# Fitting an antibody to a charged helical surface

The site on this DUF465 domain-containing protein from Pseudomonadota poses a problem of mixed charge. Its helices carry glutamates beside arginines and lysines, with a few leucines between them, and a binder must compensate for the water it strips from each charged group.

Target sequence: MTHTPHELAEEFPEKADLIHKLKETDAHFAKLAEEYHELNREVHRLETRVEASSEEHEEELRKKRMALKDQIAAMLAKAD

Starting antibody Fv: VH: QITLKESGPTLVKPTQTLTLTCTFSGFPDGDPVIQGSWIRQPPGKALEWLASIRFGDYQYYNPSLKSRLTVTKDTSKNQVVLTMTNMDPVDTATYYCARIKFDILDYWGQGTLVTVSS VL: DIQMTQSPSSLSTSVGDRVTITCRASQDIDDDLAWYQQKPGKAPKLLIYDADKLQSGVASRFSGSGSGTDFTFTISSLQPEDVATYFCQQDITNPWTFGQGTKLEIK

Modelled complex:
Amino acid sequence: MTHTPHELAEEFPEKADLIHKLKETDAHFAKLAEEYHELNREVHRLETRVEASSEEHEEELRKKRMALKDQIAAMLAKAD
Amino acid sequence: QITLKESGPTLVKPTQTLTLTCTFSGFPDGDPVIQGSWIRQPPGKALEWLASIRFGDYQYYNPSLKSRLTVTKDTSKNQVVLTMTNMDPVDTATYYCARIKFDILDYWGQGTLVTVSS
Amino acid sequence: DIQMTQSPSSLSTSVGDRVTITCRASQDIDDDLAWYQQKPGKAPKLLIYDADKLQSGVASRFSGSGSGTDFTFTISSLQPEDVATYFCQQDITNPWTFGQGTKLEIK
Repeated sequence: MTHTPHELAEEFPEKADLIHKLKETDAHFAKLAEEYHELNREVHRLETRVEASSEEHEEELRKKRMALKDQIAAMLAKAD
Repeated sequence: QITLKESGPTLVKPTQTLTLTCTFSGFPDGDPVIQGSWIRQPPGKALEWLASIRFGDYQYYNPSLKSRLTVTKDTSKNQVVLTMTNMDPVDTATYYCARIKFDILDYWGQGTLVTVSS
Repeated sequence: DIQMTQSPSSLSTSVGDRVTITCRASQDIDDDLAWYQQKPGKAPKLLIYDADKLQSGVASRFSGSGSGTDFTFTISSLQPEDVATYFCQQDITNPWTFGQGTKLEIK
């Protein structure tokens, strides 16, 4: 697998320990983190493929990724 | 333990449309994303990837079969559904569904043999 | 499409022997290669992902190596339960493609 940018540890560098803890102790957080990783992988594949999808499709997925990131940020802020 | 199970007809006639359903079960609390692939294996032949549907809800198809395939999902039922039109005897195969996790097909269903015959 | 070619197509050997199967991709696939075991009448089971990573719950006698176009799958000491067909698969680009398989038998 090629390196995938925008992983949660890169997006929240100061909260790595909290992310790790919440993934182990909070089932809802673990699900959101998994969804984020899967969507981020999908975005990365579309951005790096020769046969790319439309710009509209890629932008739609980036917006979904941002929405997930915002939910994760809110949970991290509440748990902090 | 996550399990996948294919369901649908085992015998179809040429020109008919095949619909197969993959049901995901055995998820732990906080369970991961429903993402699935369909793969077939004609008797004695190599596996052939057909289609995938991922978390972003986009459908990815084998270009050689794209005009005949539709893949959808219903996350409320934990299901991924494949439709394949205009079936032909050469489409006789065991059809598998498999879970996609980080581009890996880590869990497979038991498969269902679909025979296309008059 | 990326073609995956396995060698040998079949292999017969003895319990305890070291088994080596190769997989060649028609173009560079980095390390985006998986190995599967399929026993008669059963679904494929993932053994190795990303060329060299062992899937959880898989015996340590199984291993993989390689990158780019040339990949190797190894069973360090063949066991009776390893009688199966083994497939490689690339996941770098669509369509995902599989090798034709290597049938492994015990003498």

All structures and binding changes here are computational predictions, not experimental observations. Binder residues are marked HC (heavy chain) or LC (light chain), and unmarked residues are the target's. Numbering is sequential along each chain and follows no antibody scheme.

## 1. HC Val33 to Tyr

HC Val33, in CDR-H1, rested against Glu34, Glu35 and Glu38. With tyrosine in its place, the antibody was predicted to bind far more loosely, so the starting design stayed. The mutant could not be placed reliably, perhaps because the ring was too large to sit so near the helix.

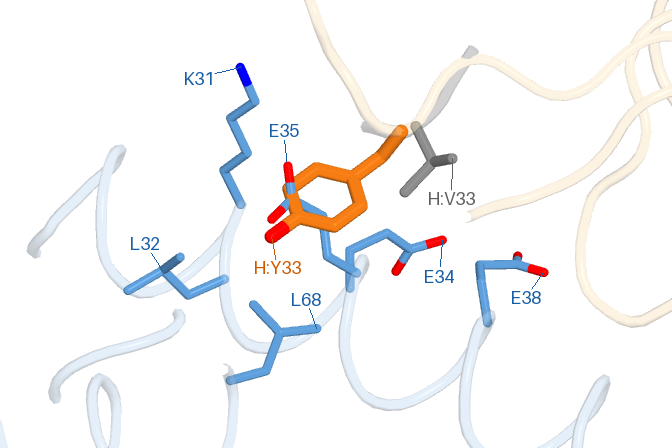
HC Val33 (gray) to Tyr (orange), laid onto the earlier pose, with target residues including Glu34, Glu35 and Glu38 in blue. Dashes in these pictures mark polar contacts in a single prediction; a bond that most other predictions lack is treated as absent in the text.

## 2. HC Val33 to Lys

The same valine, facing those glutamates, became lysine. Predicted affinity was far lower, and valine was retained. Again there was no trustworthy pose. Since even a complementary charge failed, size probably mattered more here.

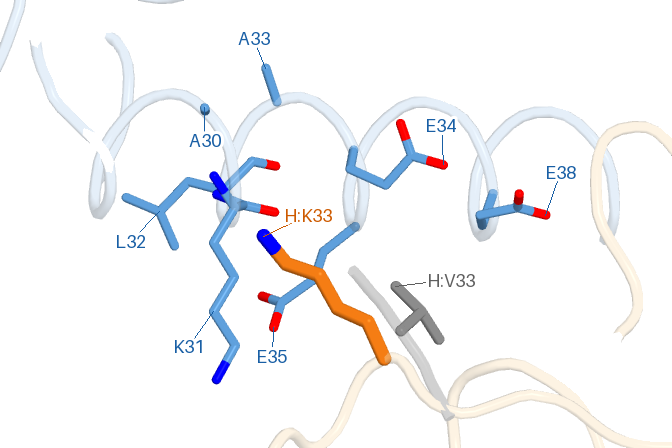
HC Val33 to Lys, laid onto the earlier pose, near Lys31, Glu34, Glu35 and Glu38.

## 3. LC Asp30 to Leu and LC Asp32 to Lys

In CDR-L1, LC Asp30 grazed Thr2, while LC Asp32 had no steady partner. The calculations indicated that replacing both strongly disfavored complex formation, and the pair was dropped. The pose became uncertain, and such sparse original contacts did not explain the loss.

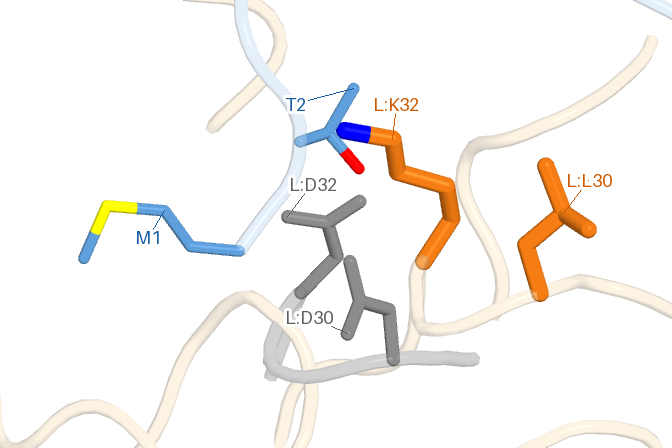
LC Asp30 to Leu and LC Asp32 to Lys, with Met1 and Thr2.

## 4. HC Phe102 to Ser

HC Phe102, in CDR-H3, lay against His37 and Arg41 and hydrogen-bonded to Glu38 through its backbone. With serine there, the complex was expected to form far more readily, making this the best design so far.

Serine preserved the backbone bond and the Arg41 contact, and added a hydrogen bond to His37. HC Asp31 also gained a backbone bond to Lys31. A small hydroxyl side chain probably suited these polar neighbors better than a phenyl ring.

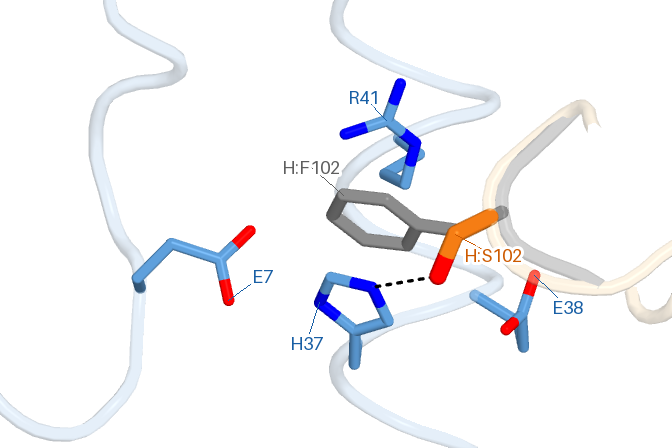
HC Phe102 to Ser, with His37, Glu38 and Arg41.

## 5. HC Gly56 to Leu and LC Ile92 to Phe

Both residues made backbone hydrogen bonds, HC Gly56 in CDR-H2 to Glu42 and Lys64, and LC Ile92 in CDR-L3 to Arg49. The predicted outcome was a loss of affinity, and the mutant was set aside.

Leucine touched Lys64 but gave up glycine's bonds, while phenylalanine kept its bond and leaned on Arg49. Neighboring HC Phe55 shifted from Glu35 toward Glu38 and Glu42. Crowding in CDR-H2 was a possible cause, though neither mutation was isolated.

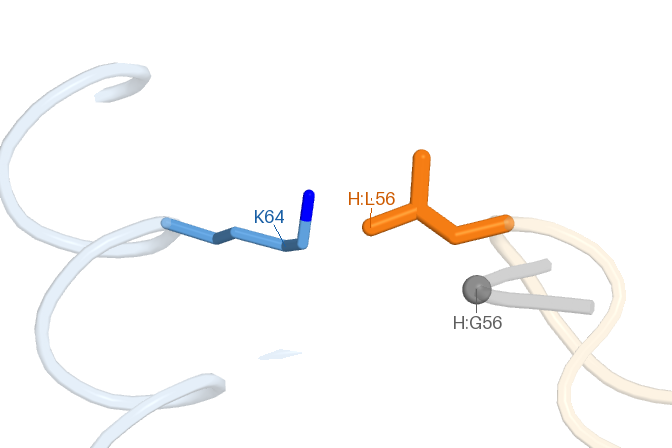
HC Gly56 to Leu beside Lys64, with the old binder laid onto the new pose.

## 6. HC Asp31 to His

HC Asp31, in CDR-H1, held Lys31 through packing, a salt bridge and a backbone hydrogen bond. Modelling suggested about the same binding with histidine, so aspartate stayed. Only the packing survived, but new CDR-L3 contacts with Val50 and Glu51 may have compensated.

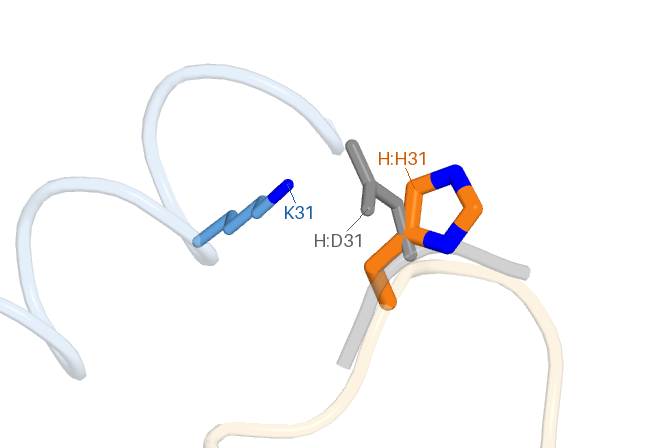
HC Asp31 to His, with Lys31.

## 7. HC Tyr58 to Phe and LC Thr93 to Asn

HC Tyr58, in CDR-H2, sat against His57, and LC Thr93, in CDR-L3, brushed Arg45 and Arg49. With both replaced, the antibody was predicted to bind much as before, and neither mutation was kept.

Phenylalanine reached Leu46 and Ser53 as well as His57, asparagine remained peripheral, and HC Asp31 lost its salt bridge. The gains and losses may have cancelled.

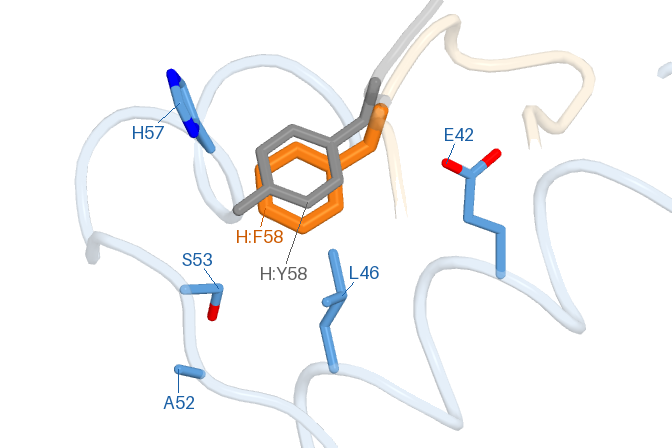
HC Tyr58 to Phe, with Leu46, Ser53 and His57.

## 8. HC Gln35 to His and LC Asp30 to Trp

HC Gln35, in CDR-H1, packed against Glu38 and hydrogen-bonded to it, whereas LC Asp30 only skirted Met1 and Thr2. Computed affinity fell far below that of the best design so far, and the mutant was discarded.

No dependable pose emerged. Histidine may have broken the Glu38 bond, but mutant 3 had also removed LC Asp30, so either change could have been responsible.

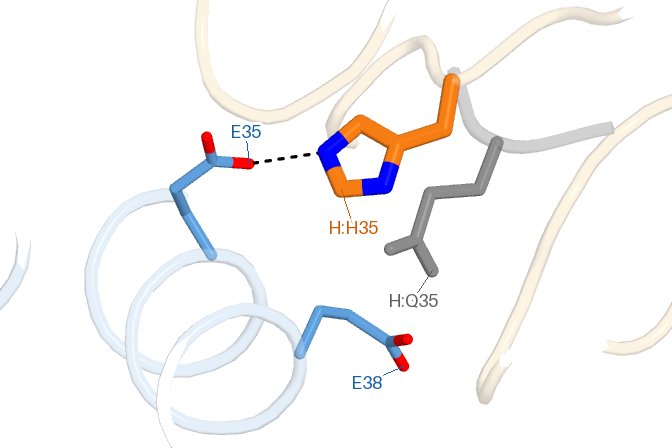
HC Gln35 to His, with Glu35 and Glu38.

## 9. LC Thr93 to Leu

LC Thr93, only lightly touching Arg45 and Arg49, was now changed alone. The calculations indicated a roughly neutral effect on complex formation, so threonine remained. Leucine settled against Val50, probably too near the edge of the interface to matter.

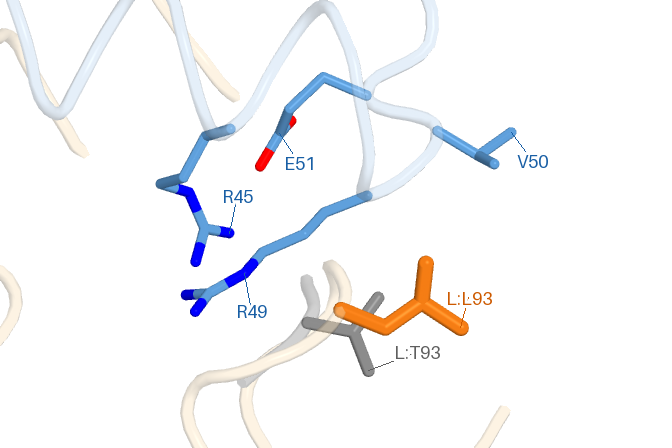
LC Thr93 to Leu, with Arg45, Arg49 and Val50.

## 10. HC Tyr58 to Phe and HC Asp103 to Asn

HC Tyr58 contacted His57, while HC Asp103, in CDR-H3, formed salt bridges with Arg41 and Arg45. After both mutations the complex was expected to form less readily, and they were dropped.

Phenylalanine spread across His57, Glu60, Leu61 and Lys64, but asparagine managed only a hydrogen bond to the Arg41 backbone. Since mutant 7 had tolerated the phenylalanine, the lost charge was the likelier cause.

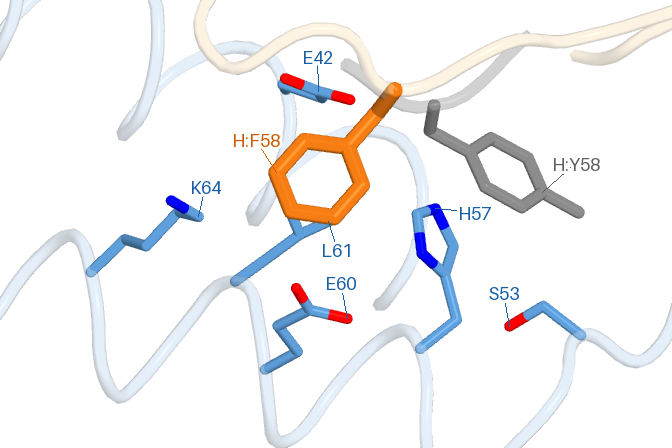
HC Tyr58 to Phe, with His57, Glu60, Leu61 and Lys64.

## 11. HC Phe55 to Val and LC Ile92 to Phe

HC Phe55, in CDR-H2, covered Glu35 and Leu39, and LC Ile92 had its backbone bond to Arg49. The prediction was a gain of affinity, and this became the best design so far.

Valine fitted against Glu38 and Leu39, while LC Phe92 exchanged the bond for packing against Arg49. HC Tyr58 gained contact with Glu60, and LC Asn94 with Glu51. The smaller valine may have let CDR-H2 settle, but the credit belonged to the pair.

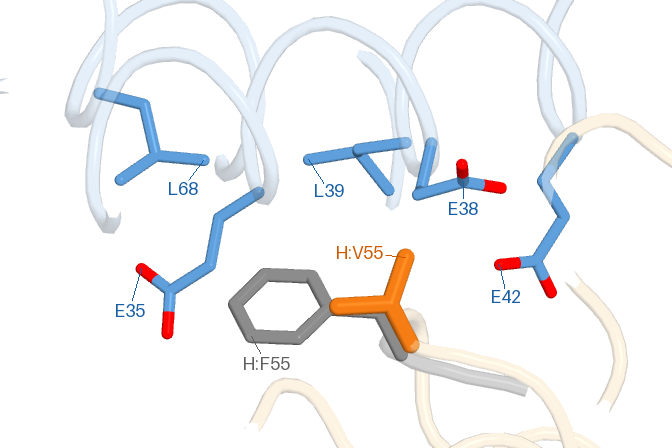
HC Phe55 to Val, with Glu35, Glu38 and Leu39.

## 12. HC Asp31 to His

In this background, HC Asp31 merely rested against Lys31. Modelling suggested essentially unchanged binding, and aspartate was kept. Histidine made the same contact, although HC Tyr58 let go of Glu60 and Leu61. As in mutant 6, the negative charge seemed dispensable.

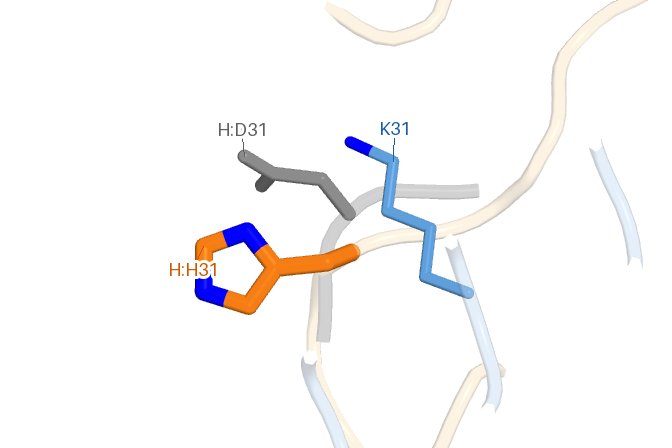
HC Asp31 to His, beside Lys31.

## 13. HC Gly56 to Leu and LC Trp96 to Gln

HC Gly56 still bonded through its backbone to Glu42 and Lys64, and LC Trp96, in CDR-L3, scarcely reached Arg45. With both mutations, the antibody was predicted to bind more tightly and became the best design so far.

Leucine lost the backbone bonds but now lay against Leu39 as well as Lys64, while glutamine had no steady contact. HC Arg54 gained salt bridges to Glu38 and Glu42. Leucine had a smaller neighbor than in mutant 5, HC Val55, which may have opened the way to Leu39. Removing the tryptophan could also have contributed.

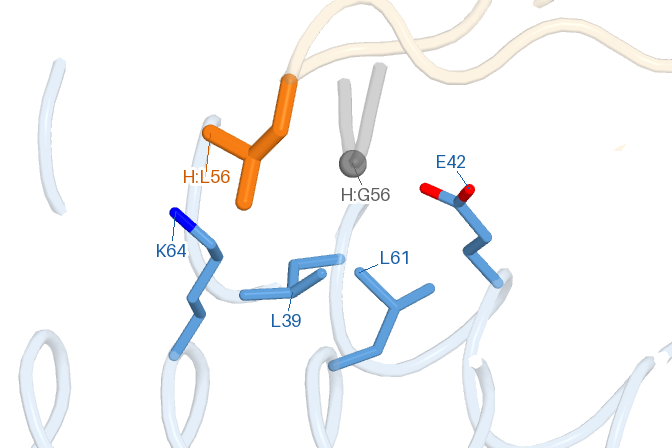
HC Gly56 to Leu, with Leu39, Glu42 and Lys64.

## 14. HC Arg54 to Lys and HC Val55 to Asp

HC Arg54, in CDR-H2, bridged Glu38 and Glu42 despite lying near Arg45, and HC Val55 touched Glu35, Glu38 and Leu39. Predicted affinity for the mutant was far lower, and it was rejected.

Lysine bridged only Glu42, while aspartate lost Leu39 and brought its negative charge close to Glu35. Both the repulsion and the missing bridge plausibly hurt.

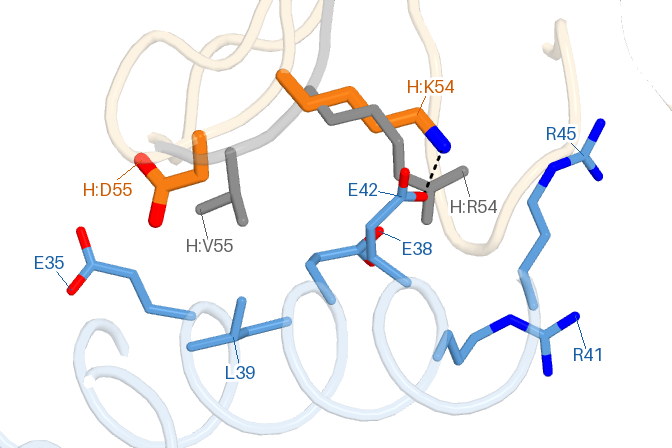
HC Arg54 to Lys and HC Val55 to Asp, with Glu35, Glu38, Leu39 and Glu42.

## 15. HC Tyr60 to Thr and HC Asp103 to Arg

HC Tyr60, in CDR-H2, hydrogen-bonded to Glu42 and His57 and also contacted Leu46 and Glu51. HC Asp103 paired with Arg41 and Arg45. The mutant complex was expected to form less readily, so both residues stayed.

Threonine hardly reached His57, and arginine forfeited the salt bridges while approaching Arg49. That fitted the likely need for an acid seen in mutant 10, although losing the tyrosine may have cost as much.

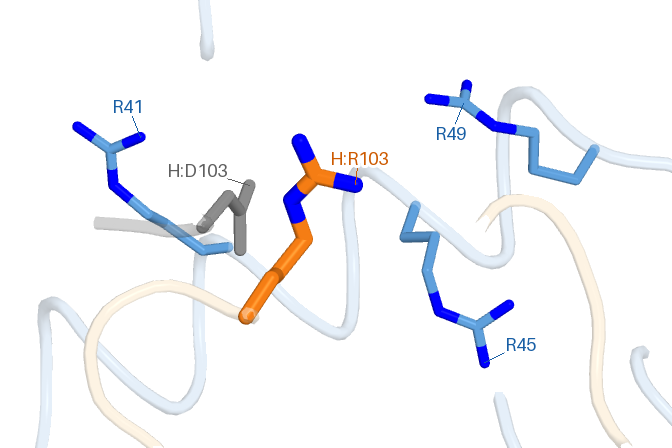
HC Asp103 to Arg, with Arg41, Arg45 and Arg49.

## 16. HC Tyr58 to Ser

HC Tyr58 now lay across His57, Glu60 and Leu61, hydrogen-bonding to Glu60. The prediction was little change in affinity, and tyrosine was retained. Serine bonded to Glu42 instead, perhaps offsetting the lost ring contacts.

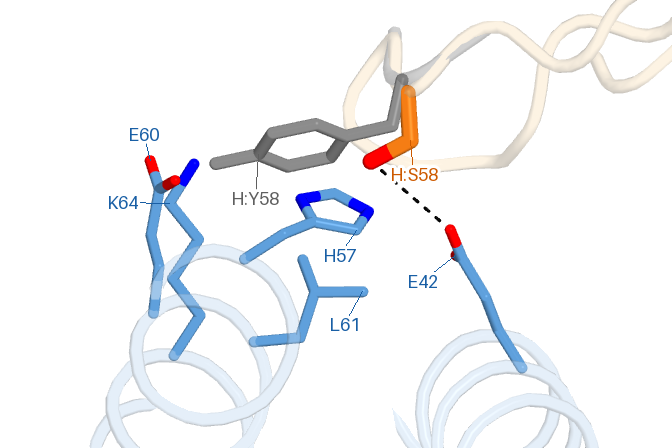
HC Tyr58 to Ser, with Glu42, His57, Glu60 and Leu61.

## What the target wants from a binder

The best design overall was mutant 13, with a confidently modelled interface and far better predicted binding than the start. It carried HC Phe55 to Val, HC Gly56 to Leu, HC Phe102 to Ser, LC Ile92 to Phe and LC Trp96 to Gln.

Final sequence: VH: QITLKESGPTLVKPTQTLTLTCTFSGFPDGDPVIQGSWIRQPPGKALEWLASIRVLDYQYYNPSLKSRLTVTKDTSKNQVVLTMTNMDPVDTATYYCARIKSDILDYWGQGTLVTVSS VL: DIQMTQSPSSLSTSVGDRVTITCRASQDIDDDLAWYQQKPGKAPKLLIYDADKLQSGVASRFSGSGSGTDFTFTISSLQPEDVATYFCQQDFTNPQTFGQGTKLEIK

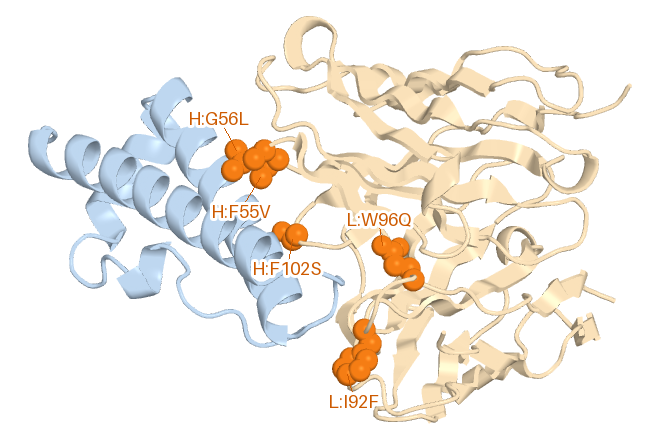
The final complex, with the target pale blue, the binder pale orange and side chains that differ from the start as orange spheres.

The predictions favored an interface carried mainly by the heavy chain, with charges matched locally: HC Arg54 against Glu38 and Glu42, and HC Asp103 against Arg41 and Arg45. HC Gln35 and HC Tyr60 supplied hydrogen bonds, as did the small, polar HC Ser102, the only gain traced to a single mutation. Compact valines suited HC 33 and HC 55, while HC Leu56 was favored only alongside HC Val55 and LC Gln96. HC 31, HC 58 and LC 93 tolerated the substitutions tried.

The predictions argued against long or bulky side chains at HC 33. On the weaker evidence of paired mutations, they also disfavored replacing the CDR-L1 aspartates, putting an acid at HC 55, and neutralizing or reversing the charge at HC 103.